Student: Which surface does this minibinder cover on its target, the archaeal VapC9 PIN-like domain-containing protein?

Target: MKTIILDTNFLLVPGQVSLDIFEEIQRIMDEPYELAVLQGTLTELTTLSTTGKQIDQRAARLALQLIKHKALKIIPGSEAGYVDDLLVEKAQQNVVVATMDAALRRRILAKGSAIIGVRQKTHLYLRR

Starting binder: QDRRERRELFRIRAQRAYRRARRRRGRRASSAEAQEMLEWLERNYHIFLKYFSLEELLEIILA

The predicted pose of the binder on its target:
Amino acid sequence: MKTIILDTNFLLVPGQVSLDIFEEIQRIMDEPYELAVLQGTLTELTTLSTTGKQIDQRAARLALQLIKHKALKIIPGSEAGYVDDLLVEKAQQNVVVATMDAALRRRILAKGSAIIGVRQKTHLYLRR
Amino acid sequence: QDRRERRELFRIRAQRAYRRARRRRGRRASSAEAQEMLEWLERNYHIFLKYFSLEELLEIILA
């Protein structure tokens, strides 16, 4: 059983670039998994849903509703602003981190955990 | 071809639902904002209608 933890910028993808990340995760994963987010990610999305340009707020509102609709697991113990560090701390063999951030991907891979990224706004990839 | 016809029918449904949602909220949108919203819906509806009704989707994006 793998735990896939989706970070803030990854959850914005459906509203920004017309990609169904949940269908894509199903396509690329070859073993059982559950989906999760950190509590700090919910806080970051809530802030984004009320700040900035309306198109960015729309993407954040959609992300929050998708988390609710898909009943993603909420992992406690994080605050906004420290989400990346907690993701790296959680990185281990049964964890996959889904993120758009290249620096975070490198840190996760260095811990021996896998990552999911977006290729050219068209599909997901899994890297071990 | 069937895909084009579905897109046109969706566009008509989306415009009607958008007008209803705007009236319920009492908010005005510029012509450019309305056009951008409808273009975004046309591009993205196939993803989000798996998870939400059209009315739910409009409530989320118009909030």
């Amino acid at each position: 059983m793998k735990t896939i933890i989706l970070d803030t910028n990854f959850l914005l993808v459906p509203g920004q670039v017309s990609l169904d990340i949940f269908e894509e995760i199903q396509r690329i994963m070859d073993e059982p998994y559950e989906l999760a987010v950190l509590q700090g990610t919910l806080t970051e999305l809530t802030t984004l849903s009320t700040t900035g340009k309306q198109i960015d707020q729309r993407a954040a509102r959609l992300a929050l509703q998708l988390i609710k609709h898909k009943a993603l697991k909420i992992i406690p113990g994080s605050e906004a602003g420290y989400v990346d560090d907690l993701l790296v701390e959680k990185a281990q063999q049964n964890v996959v981190v889904a993120t758009m951030d290249a620096a975070l991907r490198r840190r996760i891979l260095a811990k021996g955990s896998a990552i999911i990224g977006v290729r050219q706004k068209t599909h997901l990839y899994l890297r071990r | 071809q069937d895909r084009r016809e579905r897109r046109e029918l969706f566009r008509i449904r989306a415009q009607r639902a958008y007008r209803r949602a705007r009236r319920r909220r009492g908010r005005r949108a510029s012509s450019a904002e309305a056009q951008e919203m409808l273009e975004w819906l046309e591009r993205n509806y196939h993803i989000f209608l798996k998870y939400f009704s059209l009315e739910e989707l409009l409530e989320i994006i118009l909030a």

Tutor: It covers the target's stretch from Pro14 to Glu23 and a helical face from Arg58 to Lys70, using mainly its second and third helices. All structures and binding effects here are computed, not measured.

Student: What does the first step, I47P/I60T, do? Binder Ile47 rests on target Ser18, Leu19 and Asp20, and binder Ile60 on target Arg61, Leu62 and Gln65.

Tutor: It comes out behind the starting design in the prediction. Pro47 keeps only Ser18, while Thr60 loses Leu62 and a backbone hydrogen bond to Arg61. Proline may distort helix 2, and threonine offers less nonpolar surface.

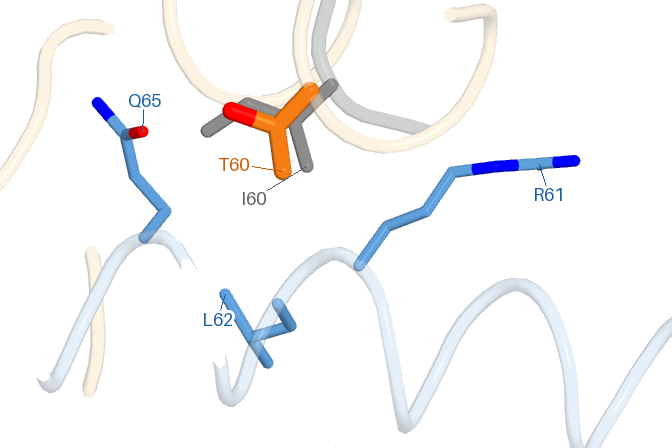
I60T beside target Arg61, Leu62 and Gln65, with the old side chain gray, the new one orange and target residues blue. These views use one predicted model apiece and draw its polar contacts as dashes; the text follows the consensus of the predictions, so the two can differ.

Student: And Y51R/I61K? Binder Tyr51 hydrogen-bonds to target Asp20 and lies against Leu66, His69 and Lys70. Binder Ile61 meets target Arg58 and Leu62.

Tutor: The calculation strongly disfavors it and finds no reliable placement. Both mutations bring positive charge near positive target residues, a plausible cause.

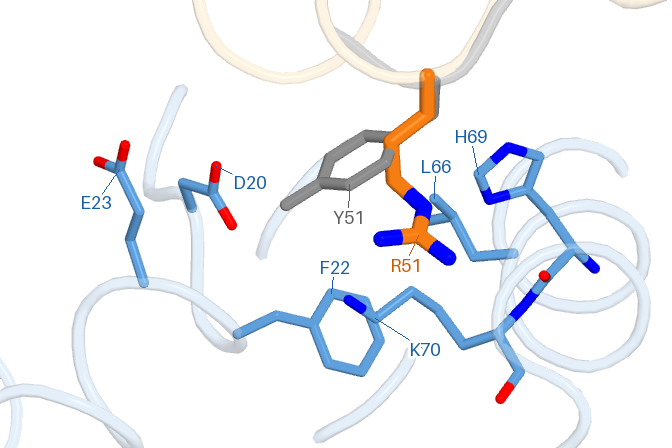
Y51R overlaid on the earlier pose, near target Asp20, Leu66, His69 and Lys70.

Student: In R43N/L62V, binder Arg43 grazes target Ser18, and the binder's Leu62 has no lasting partner.

Tutor: The prediction is about level. Asn43 still grazes Ser18 and Val62 only brushes target Arg61, so both seem peripheral. The incumbent stays.

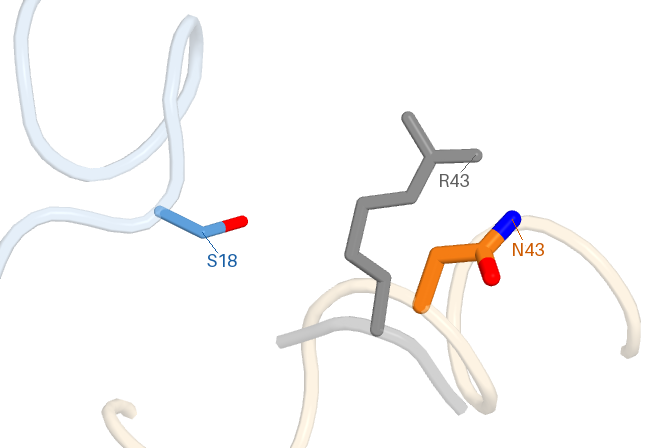
R43N beside target Ser18.

Student: What about F52E/A63G? Binder Phe52 leans on target Gln65, Leu66 and His69, and binder Ala63 on target Arg61.

Tutor: It comes out far behind in the prediction, with its docking uncertain. A charge beside Leu66 may be costly, though glycine could contribute too.

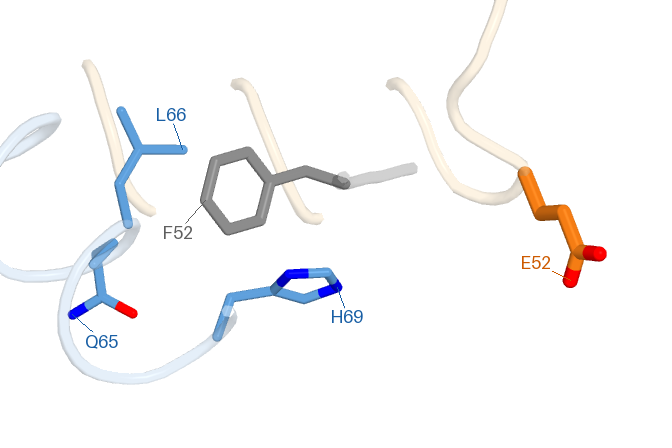
F52E overlaid on the earlier pose, near target Gln65, Leu66 and His69.

Student: F52I/L57Y changes that ring again, plus binder Leu57, which just reaches target Leu62.

Tutor: It is disfavored by the calculation. Without a dependable pose, I can only suggest that branched isoleucine or bulky tyrosine fits awkwardly.

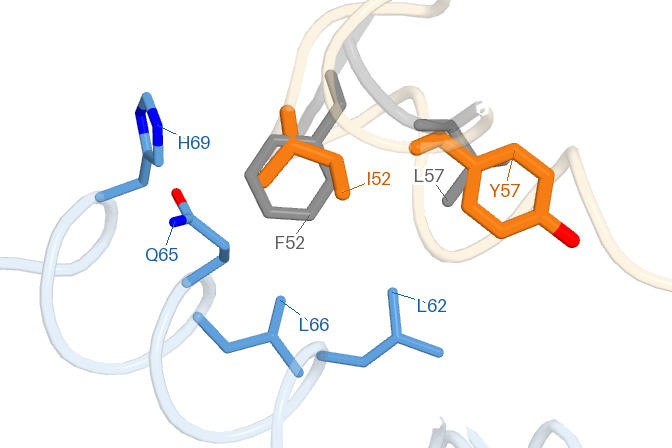
F52I/L57Y with target Leu62, Gln65, Leu66 and His69.

Student: How does W40F/N44M fare? Binder Trp40 covers target Arg58 and Leu62, and binder Asn44 hydrogen-bonds to target Ser18.

Tutor: About even with the incumbent. Phe40 covers the same residues, and Met44 trades the hydrogen bond for packing against Gly15 and Ser18, which may compensate.

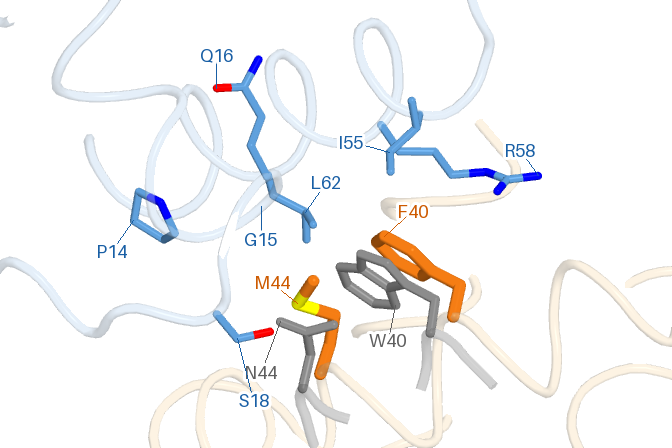
W40F/N44M near target Gly15, Ser18, Arg58 and Leu62.

Student: R43Q/L62E revisits the binder's Arg43, lightly touching target Ser18, and its unengaged Leu62.

Tutor: The calculation sees little difference. Gln43 skims Ser18 and Glu62 finds no regular partner, again suggesting tolerant positions.

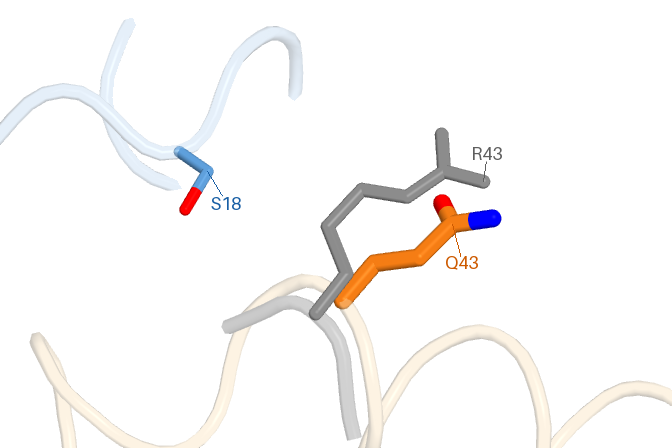
R43Q beside target Ser18.

Student: And E36R/I60P? Binder Glu36 forms a salt bridge with target Arg58, and Ile60 sits against target Arg61, Leu62 and Gln65.

Tutor: That is heavily disfavored by the calculation, and no trustworthy pose emerges. Arg36 could repel Arg58, and proline could disrupt helix 3.

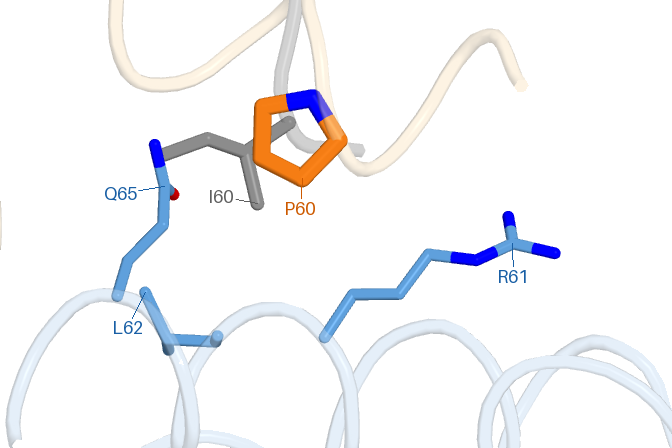
I60P near target Arg61, Leu62 and Gln65.

Student: A63H replaces the binder's last residue, which touches target Arg61.

Tutor: The prediction hardly moves. His63 also touches Arg61, so the chain end apparently has room for a ring but gains little.

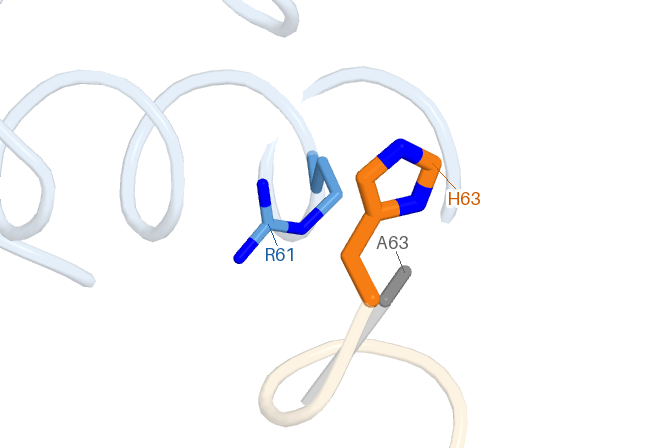
A63H beside target Arg61.

Student: What of Y51R/F52W, changing both binder rings that lie against target Leu66 and His69?

Tutor: It comes out well behind, without a credible docking. Both variants carrying Arg51 fare badly, which points toward tyrosine mattering, though neither isolates it.

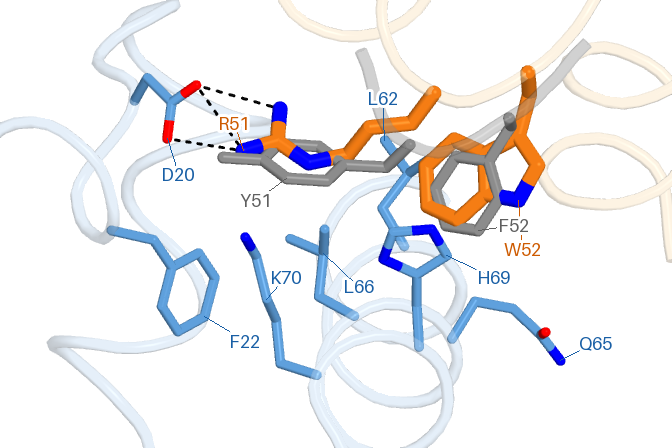
Y51R/F52W near target Asp20, Gln65, Leu66, His69 and Lys70.

Student: Then I47M alone, where the isoleucine lies along target Ser18, Leu19 and Asp20?

Tutor: It roughly ties with the incumbent, still the starting design. Met47 keeps those contacts and adds target Pro14, so either nonpolar side chain seems adequate.

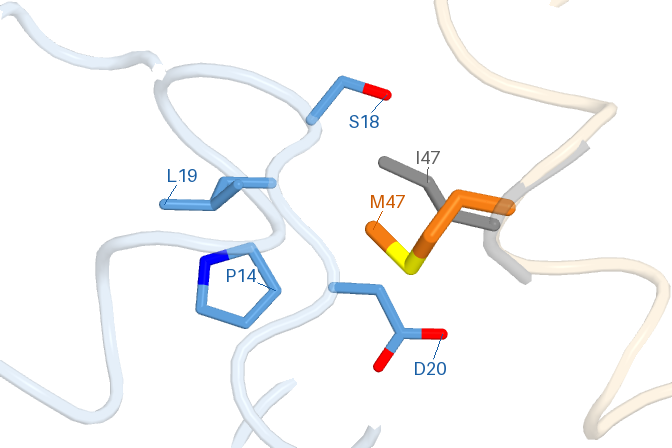
I47M with target Pro14, Ser18, Leu19 and Asp20.

Student: In M37S/F52S, binder Met37 brushes target Arg58, while Phe52 rests on target Gln65, Leu66 and His69.

Tutor: This is favored by the calculation and becomes the incumbent. Ser37 hydrogen-bonds to Arg58, though Glu36 loses its salt bridge, and Ser52 merely grazes Gln65. Binder Tyr51 gains target Phe22 and a backbone hydrogen bond to Gln65, which binder Glu56 now also bonds. Removing the ring may let these neighbors settle closer, but either mutation could be responsible.

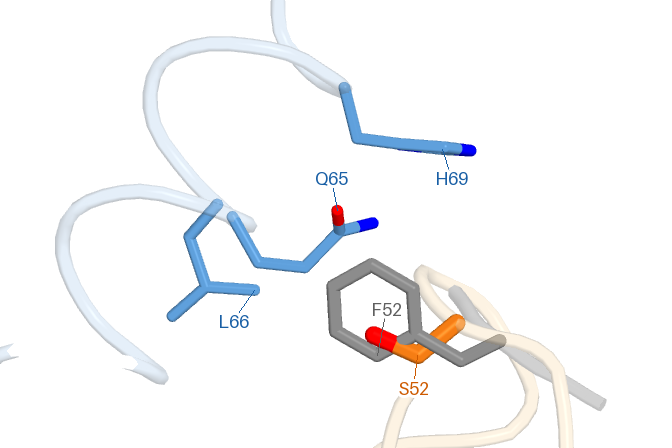
F52S near target Gln65, Leu66 and His69.

Student: What happens with F48D/Y51N? Binder Phe48 contacts target Pro14, Ser18 and Leu62, and Tyr51 spans target Asp20, Phe22, Leu66, His69 and Lys70.

Tutor: It comes out far behind the incumbent, with no convincing placement. Small polar side chains probably cannot cover the nonpolar surface those rings occupy.

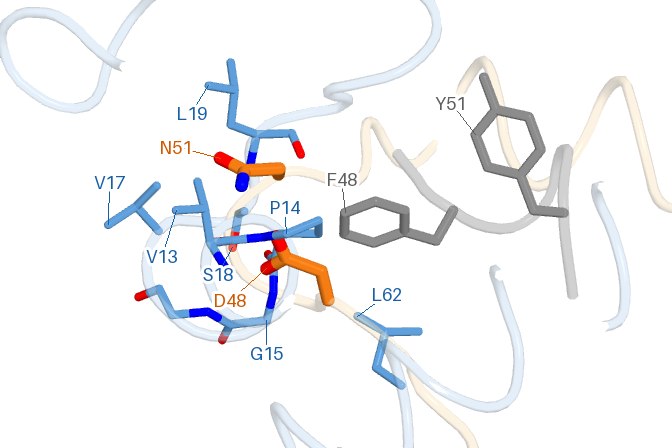
F48D/Y51N overlaid on the earlier pose, near target Pro14, Ser18, Leu19 and Leu62.

Student: L9D/R22E alters two residues in the binder's first helix, neither in sustained contact with the target.

Tutor: It comes out ahead in the prediction and is carried forward. Neither new residue engages the target. Glu36 regains its bridge to target Arg58, while Ser37 loses its hydrogen bond there. Reducing the binder's positive charge might suit this arginine-bearing surface, but the contacts don't explain the gain.

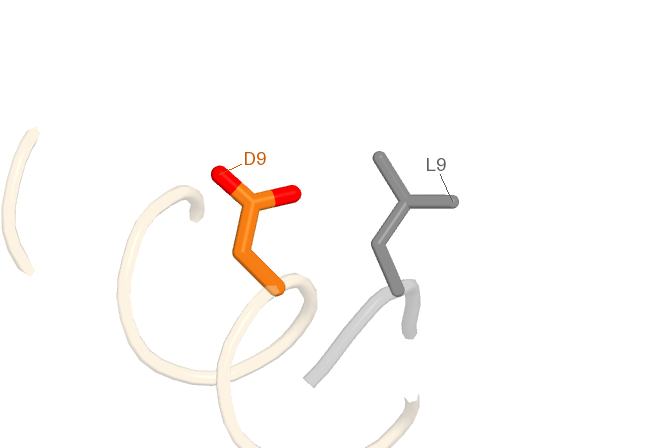
L9D, with no target residue close enough to draw.

Student: And A63P, replacing the binder alanine against target Arg61?

Tutor: The calculation favors it, making it the incumbent. Pro63 has no stable target contact, and Ile60 loses target Gln65. Proline may restrain the chain end, but the contacts offer no explanation.

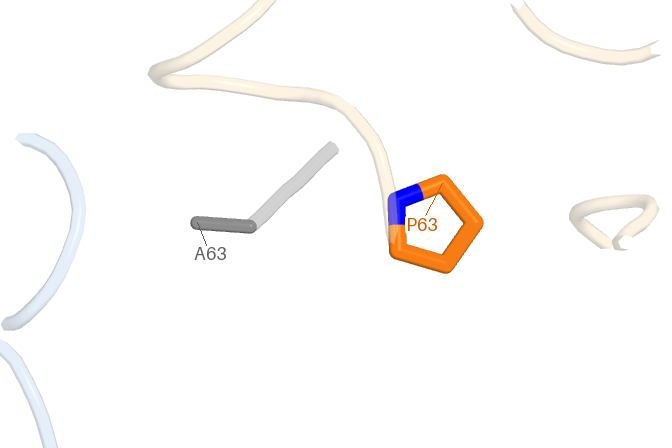
A63P with the old binder overlaid on the new pose and no target residue close enough to draw.

Student: How about S37L/E59K? Binder Ser37 now skims target Gln54 and Arg58, and binder Glu59 has no consistent partner.

Tutor: It is strongly disfavored by the calculation. Leu37 only brushes Arg58 and Lys59 stays unengaged. Binder Asn44 loses its hydrogen bond to target Ser18, and Tyr51 its backbone bond to target Gln65. The added positive charge or the leucine may shift the binder.

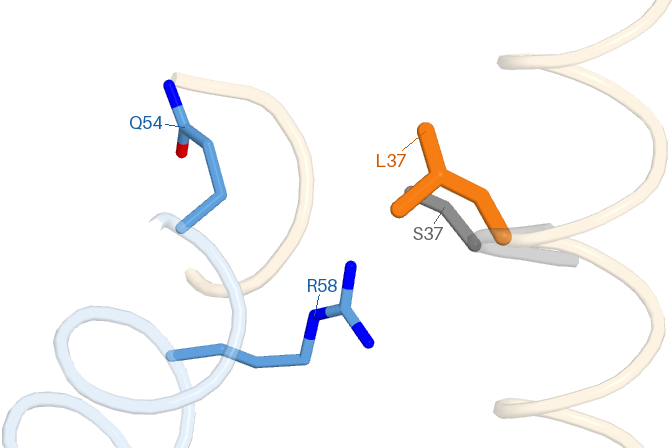
S37L beside target Gln54 and Arg58.

Student: And S52G, where the binder's serine lightly touches target Leu62 and Gln65?

Tutor: It comes out far behind in the prediction. Gly52 grazes target Gln65 and His69, Tyr51 loses its backbone bond to Gln65, and binder Ile47 loses target Leu19. Glycine plausibly loosens the loop that helps position Tyr51.

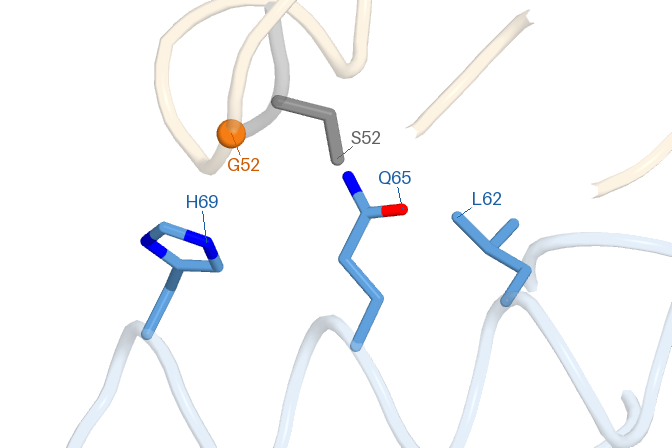
S52G near target Leu62, Gln65 and His69.

Student: Which design is best overall?

Tutor: The one carrying L9D/R22E/M37S/F52S/A63P, far ahead of the start and with a confidently predicted interface.

Final binder: QDRRERREDFRIRAQRAYRRAERRRGRRASSAEAQESLEWLERNYHIFLKYSSLEELLEIILP

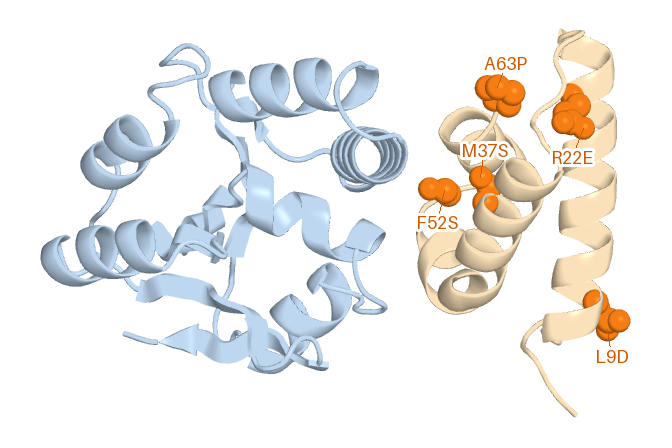
The final complex, with the target pale blue, the binder pale orange and the changed side chains as orange spheres.

Student: What does this target want from a binder?

Tutor: The predictions favor keeping nonpolar cover over target Leu62, supplied by binder Trp40, Phe48 and Ile60. Binder Tyr51 reaches widely, hydrogen-bonding to target Asp20 and lying against Phe22, Leu66, His69 and Lys70. Binder position 47 takes isoleucine or methionine, and 40 tolerates phenylalanine, at least alongside Met44.

Around that core, binder Glu36 pairs with target Arg58, and binder Lys50 with target Asp20 and Glu23. Binder Asn44 and Glu56 hydrogen-bond to target Ser18 and Gln65, respectively. Away from close contact, the predictions favor proline at the binder's end and, as pairs, serines at 37 and 52 and acidic residues at 9 and 22.

They disfavor glycine at binder position 52. With less certainty, since these mutations come in pairs, they also argue against proline in the contact helices, replacing the rings at 48 and 51 with polar or charged residues, and adding positive charge near target Arg58 and Arg61.